How does an antibody grip a surface where oily and charged side chains sit side by side? Nonpolar groups gain from being covered, but a charge shut away from water needs a polar partner. The target, a TusA family sulfurtransferase from Alphaproteobacteria, poses this problem across its helices and neighbouring loops. All structures and binding effects described here come from computation, and none was measured.

Target: MDLRGLKCPLPALRTRKALAHRTPGATLIVLADDPLARLDIAHLCREGGHALDAVEPLDAGGWRFRIRTRGG

Starting antibody: VH: EVQLQQSGPDLVKPGASVKISCKTSGYTFTDYAMHWVKQSHGKSLEWIGGIDPEYSKASYNQKFKDKATMTVDKSSSTGYMELRSLTSEDSAVYYCTRYNFGARGIVAFDYWGQGTLVTVSS VL: DIQMTQTTSSLSASLGDRVTITCSASQGDEIIVNWYQQKPDGTVKLLIYYASKLHSGVPSRFSGSGSGTDYSLTISNLEPEDIATYYCQQMGYFPFTFGGGTKLEIK

The predicted pose of the binder on its target:
Amino acid sequence: MDLRGLKCPLPALRTRKALAHRTPGATLIVLADDPLARLDIAHLCREGGHALDAVEPLDAGGWRFRIRTRGG
Amino acid sequence: EVQLQQSGPDLVKPGASVKISCKTSGYTFTDYAMHWVKQSHGKSLEWIGGIDPEYSKASYNQKFKDKATMTVDKSSSTGYMELRSLTSEDSAVYYCTRYNFGARGIVAFDYWGQGTLVTVSS
Amino acid sequence: DIQMTQTTSSLSASLGDRVTITCSASQGDEIIVNWYQQKPDGTVKLLIYYASKLHSGVPSRFSGSGSGTDYSLTISNLEPEDIATYYCQQMGYFPFTFGGGTKLEIK
């Protein structure tokens, strides 16, 4: 999912929606560049029991998140 | 219990700067964004901005971009907001607040500091 | 910017009354609406998040409803400690914006 250009809380809201509909163990890739999106997505994963396997900075700014869903 | 404890009131002269502190306890400081809100006397609340305390990355309301600077000190679990080039329009109560984004639907400022009165007098 | 409008700036009511405070948004698409209580001493607390969900520790006499552009906060069985100003807020789009507030007094 490419959510760059969206501002807090929208990247995290759309990520939460996508994770709720995935099967357990599925991988979701999210791109976001809002300065606060990292915190929102990290908190979402922690509270939802999803594994945040990677958080990588992008060259042009922002983050690439690799999330493994617990399912929902 | 989550607590945000702000520094005491300030009386300052026009053109000066002021730095307000917000010391937190009862939660992991780097897990939640800290936001700042202004309330002028008899007026509504205005959002100033928010900061990610782990990476010191901030988003500002464009209205306050040239007025306010948010910083953090992770070692003391304390956030700061500096207001520069003060005028009488900056006289207000300023709040720090914890931003909570939760998997179960919360998206809100769930805990607030007690407020810091800043008075700019000529 | 999304404007949040509370048309009633002050209300007077009696103990035990049911009070409804309204809030309208200039746009309703993808917004999240919260309600805050500000006591006379300046203390601010979250009451309702996501239009209708009660924050931890908030008495069940508080409730929220609404969708789209129209939202309301209801206080049933009014108590003396409910003397406060009540603010709605949107969190969906920067800048986050608050309503003008509704001051509740008990006569």

Numbering is sequential along each chain. Antibody residues are marked heavy or light, and all others belong to the target. Initially, heavy CDR-H2 lies along L36, R38 and L39, heavy CDR-H3 reaches from P9 to E47, and the light chain covers K7 to R14. Each design is made from and compared with the reference, the best so far, beginning with this antibody.

Problem: What does heavy I51M do in CDR-H2?

Solution: The model finds binding about as likely as before. Isoleucine and methionine both only graze L36, so exchanging a branched nonpolar side chain for a flexible one seems to matter little. The reference stays.

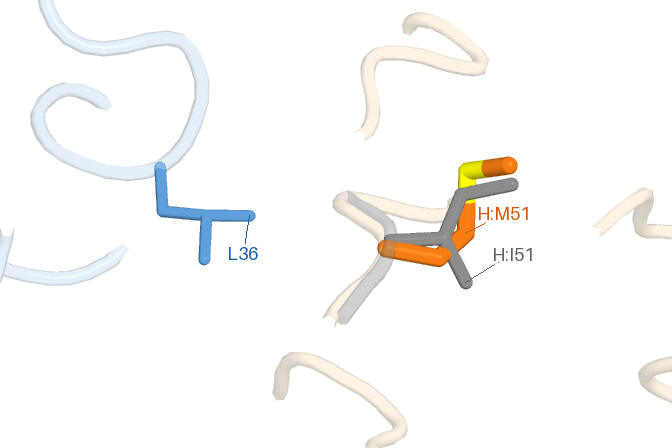
Heavy I51M beside target L36, with the old side chain gray, the new one orange and target residues blue, as in all close-ups. Dashes in these pictures mark polar contacts in a single prediction; the discussion ignores those that don't recur across predictions.

Problem: What happens when heavy K57A removes a charge from the same loop?

Solution: The predicted chance of binding hardly moves, and the change is not kept. Lysine brushes P35, L36 and W63, whereas alanine settles against P35, and heavy S59 gains a hydrogen bond to D34. The positive charge appears dispensable.

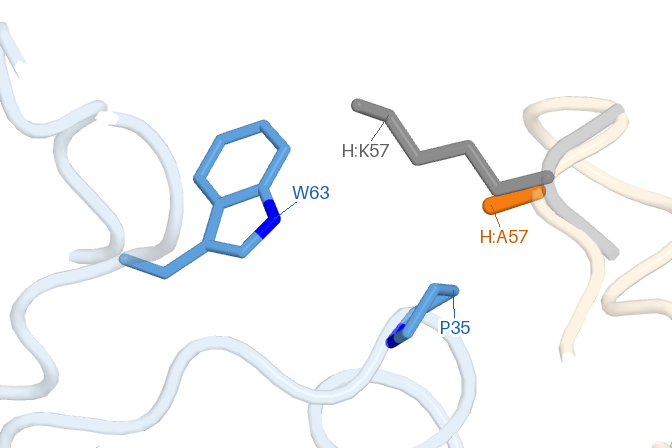
Heavy K57A with target P35 and W63.

Problem: How does heavy F101S/R104L fare in CDR-H3?

Solution: It is less likely to bind, by the model, and is dropped. In the reference, the heavy F101 ring nestles among P9, A12, L13, D40 and L44 while its backbone hydrogen-bonds to H43. Heavy R104 merely skims E47. The variant cannot be placed reliably. Losing the ring is the natural suspect, since serine cannot fill that space, but the changes are not tested separately.

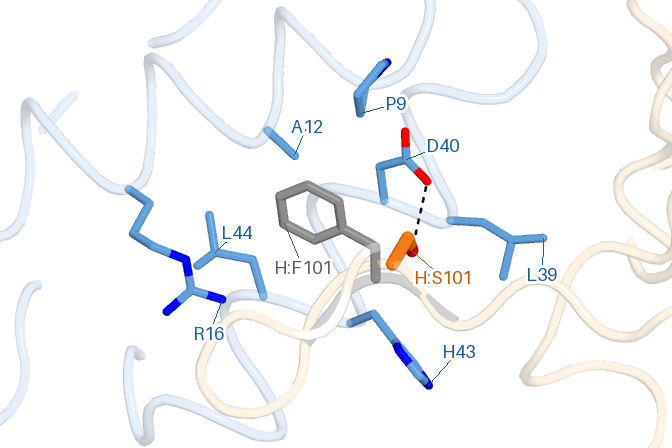
Heavy F101S with target P9, A12, R16, L39, D40, H43 and L44.

Problem: What comes of adding a small side chain to CDR-H2 with heavy G50S?

Solution: Binding becomes less likely in the model, so glycine stays. It lies at the edge of contact with L36, and the serine variant has no dependable pose. There may be little room here, or a hydroxyl may suit the neighbouring leucine poorly.

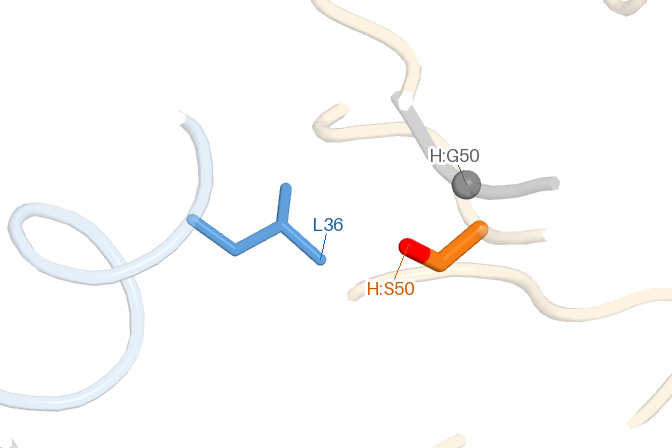
Heavy G50S beside target L36.

Problem: How does CDR-H3 take the larger side chains of heavy G102W/G105K?

Solution: The model rates it about level with the reference, which stands. Heavy G102 hydrogen-bonds to R16 through its backbone, whereas tryptophan leans on E47. Heavy G105 brushes R16, and lysine finds no lasting partner. Heavy S59 and light F94 gain contact with D34, but heavy F101 loses L44, heavy A103 its packing on E47, and light I32 its contact with L13. Gains and losses plausibly cancel.

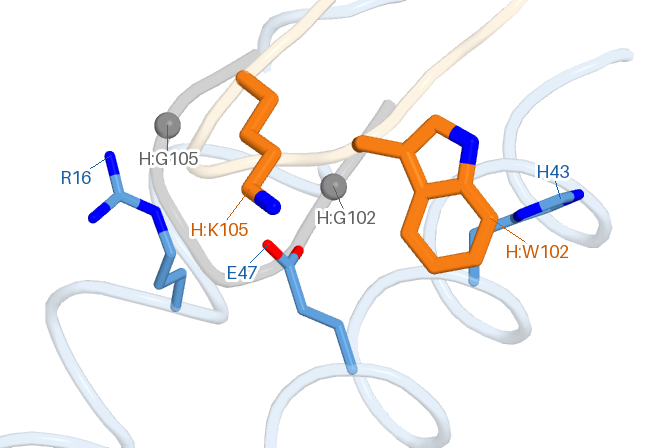
Heavy G102W/G105K with target R16, H43 and E47.

Problem: What follows when light F94S replaces a ring in CDR-L3?

Solution: This design is more likely to bind, by the model, and becomes the reference. Phenylalanine rests against K7 and C8, while serine keeps only K7. A small polar group may suit the surroundings of a charged lysine better than a large oily ring does.

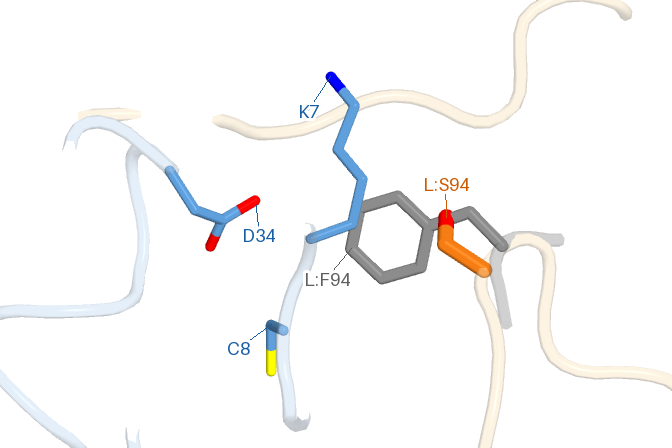
Light F94S with target K7, C8 and D34.

Problem: Where does heavy S59F/R104P, spanning CDR-H2 and CDR-H3, leave the antibody?

Solution: It is far less likely to bind, according to the model, and is discarded. Heavy S59 sits against P35 and L36 in the reference, and heavy R104 just reaches R16. The variant's placement is uncertain. Phenylalanine could crowd the serine's space, or proline could distort CDR-H3, and the pair cannot tell us which.

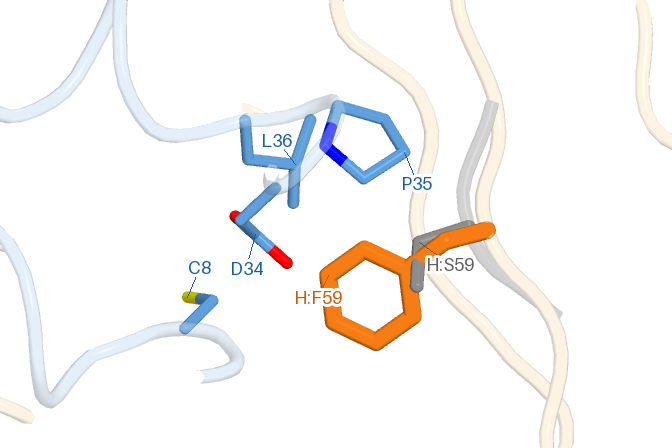
Heavy S59F with target C8, D34, P35 and L36.

Problem: What is the effect of two aspartates in CDR-H2, heavy P53D/E54D?

Solution: The computed likelihood of binding falls sharply, and the reference holds. Heavy P53 and E54 make only glancing contact with L39 and R38, respectively, and no trustworthy pose emerges for the variant. Such slight contacts do not explain the drop. Perhaps the loop loses the shape that positions heavy D52 for its salt bridge to R38.

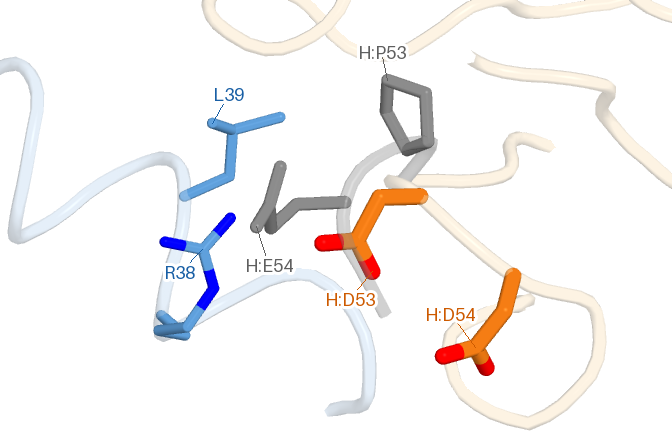
Heavy P53D/E54D laid onto the earlier design's pose, with target R38 and L39.

Problem: What does light I31L/M91A do in CDR-L1 and CDR-L3?

Solution: The model judges it more likely to bind, and both changes enter the reference. Light position 31 has no stable target contact either way, and light position 91 only skims P9 before and after. Heavy Y55 gains W63, yet heavy Y99 loses its hydrogen bond and packing with D40, and light E30 its salt bridge to R14. The contacts do not account for the gain, and neither change can claim it alone.

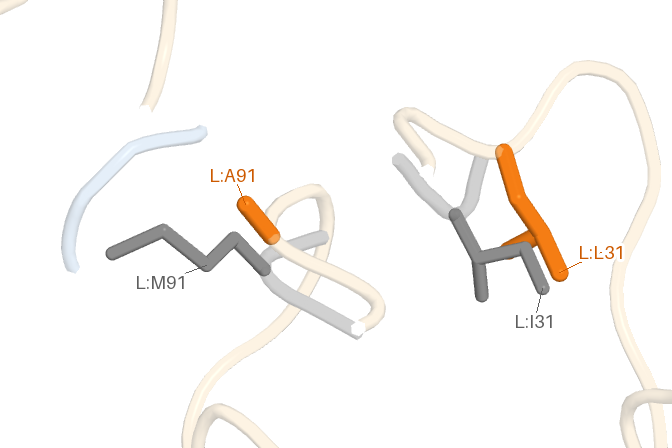
Light I31L/M91A, with no target residue close enough to be drawn.

Problem: How does heavy G50T/K57R play out in CDR-H2?

Solution: Predicted binding is far less likely, so neither change is kept. Threonine presses on L36, which glycine only approaches, and arginine adds W63 to lysine's contact with P35. Heavy F101 gains R16 but loses P9, while heavy Y55 loses W63 and heavy S59 loses L36. The new side chains seem to displace their neighbours. Together with heavy G50S, this suggests that heavy position 50 is tight, though arginine may share the blame.

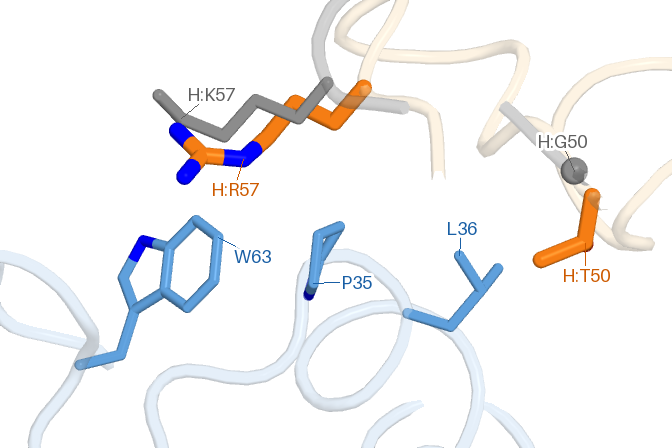
Heavy G50T/K57R with target P35, L36 and W63.

Problem: What happens when light S94G removes that CDR-L3 side chain altogether?

Solution: The design is less likely to bind, by the model, and serine remains. Glycine gives up K7 and only grazes C8 and P9. Heavy F101 also loses P9 and D40, and heavy A103 its backbone hydrogen bond to E47. Serine outperforms both phenylalanine and glycine, perhaps because it reaches K7 without bulk and leaves the loop less floppy than glycine does.

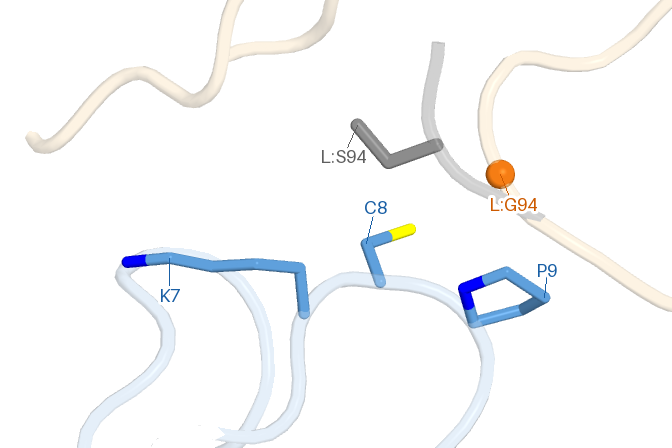
Light S94G with target K7, C8 and P9.

Problem: What does a positive charge in CDR-L3, light Y93R, bring?

Solution: The model sees essentially no difference, and tyrosine is retained. Both residues lie against L10. Arginine's hydrocarbon stem can probably stand in for the ring while its charged tip stays in water.

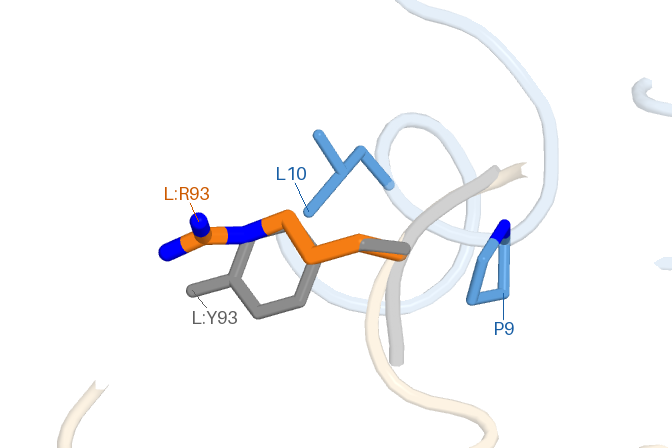
Light Y93R with target P9 and L10.

Problem: And what of a ring in the same loop, light A91Y?

Solution: The modelled chance of binding goes down, leaving the reference unchanged. Tyrosine makes real contact with P9, which alanine hardly reaches. Since alanine also replaces methionine in a favored design, bulk here may disturb the surrounding loops more than the contact repays.

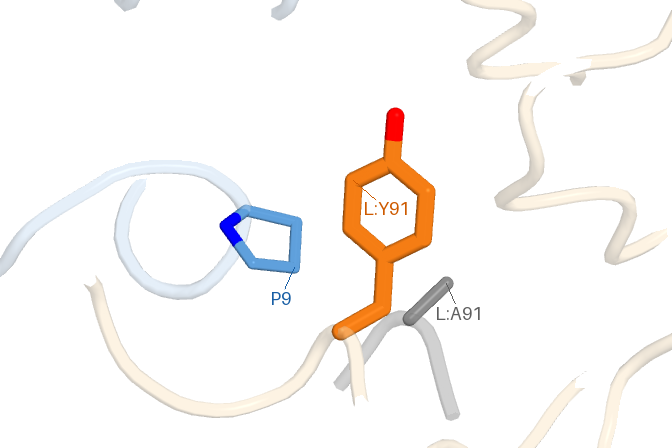
Light A91Y beside target P9.

Problem: How does heavy A33L in CDR-H1 compare?

Solution: It is far more likely to bind, by the model, and takes over as the reference. Alanine scarcely reaches L36 and L39, while leucine packs against both. Heavy Y99 regains its packing and hydrogen bond with D40, although heavy A103 loses its backbone bond to E47. Leucine probably fills a gap, shielding the target's nonpolar helix face from water.

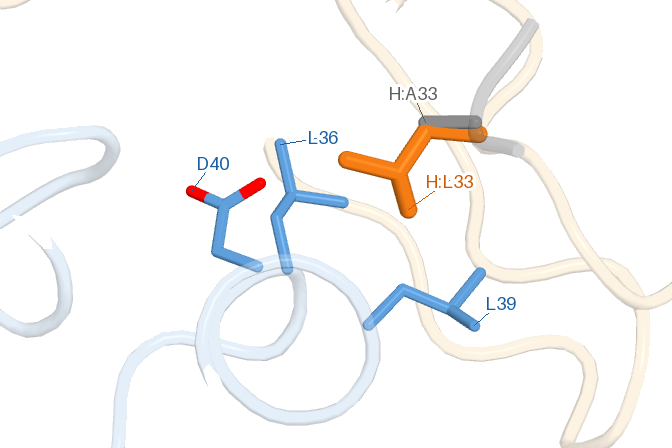
Heavy A33L with target L36, L39 and D40.

Problem: What results from heavy I51N/D52Y in CDR-H2?

Solution: The model makes binding far less likely, and the pair is set aside. In the reference, heavy I51 brushes L36, while heavy D52 pairs with R38 and rests on L39. The variant has no reliable pose. Tyrosine cannot form the salt bridge, a plausible cause, but heavy position 51 also turns polar, which the earlier methionine does not test.

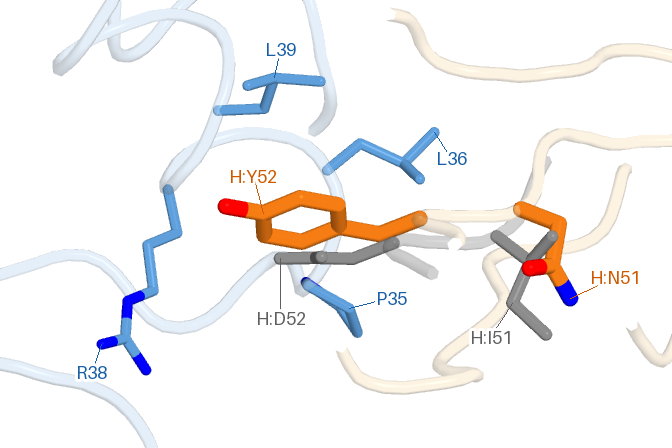
Heavy I51N/D52Y with target P35, L36, R38 and L39.

Problem: What does heavy Y99L with light A91F do in CDR-H3 and CDR-L3?

Solution: This combination is much less likely to bind in the model and is not adopted. Heavy Y99 lies against C8 and D40 and hydrogen-bonds to the latter, while light A91 skims P9. The variant's position is unresolved. Leucine has no hydroxyl to offer D40, and phenylalanine repeats the bulk of light A91Y, so either or both may cost.

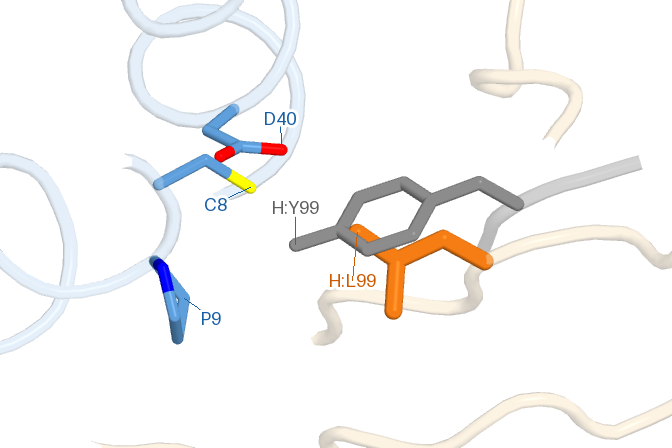
Heavy Y99L with target C8, P9 and D40.

The best design overall carries heavy A33L and light I31L/M91A/F94S. By the model, it is far more likely to bind than the starting antibody, and its interface is predicted with confidence.

Final antibody: VH: EVQLQQSGPDLVKPGASVKISCKTSGYTFTDYLMHWVKQSHGKSLEWIGGIDPEYSKASYNQKFKDKATMTVDKSSSTGYMELRSLTSEDSAVYYCTRYNFGARGIVAFDYWGQGTLVTVSS VL: DIQMTQTTSSLSASLGDRVTITCSASQGDELIVNWYQQKPDGTVKLLIYYASKLHSGVPSRFSGSGSGTDYSLTISNLEPEDIATYYCQQAGYSPFTFGGGTKLEIK

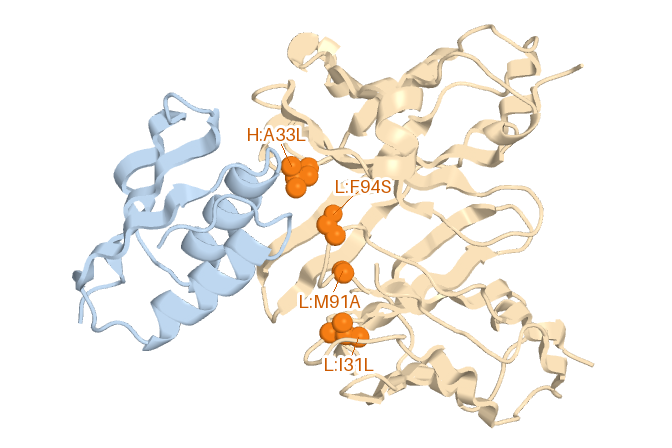
The final complex, with the target pale blue, the antibody pale orange and side chains that differ from the start as orange spheres.

What, then, does this target want? The predictions favor nonpolar cover for its helices: leucine at heavy 33 against L36 and L39, and phenylalanine at heavy 101 among P9, A12, L13 and L44. They favor polar partners for the charges nearby, with heavy D52 facing R38 and heavy Y99 facing D40. Only the leucine is tested alone, so the case for the others rests on contacts and paired changes. Around them, heavy Y32 meets H43, heavy Y55 meets R38 and W63, and light F96 covers C8 and P9.

The predictions also favor keeping certain positions small: glycine at heavy 50, alanine at light 91 and serine at light 94. Heavy 57 tolerates alanine and light 93 arginine. They weigh against rings at light 91 and 94 and glycine at light 94, and, less directly, against bulk at heavy 59 or reshaping heavy 53 and 54. An added contact appears to pay when it fills a gap without pushing its neighbours off the target.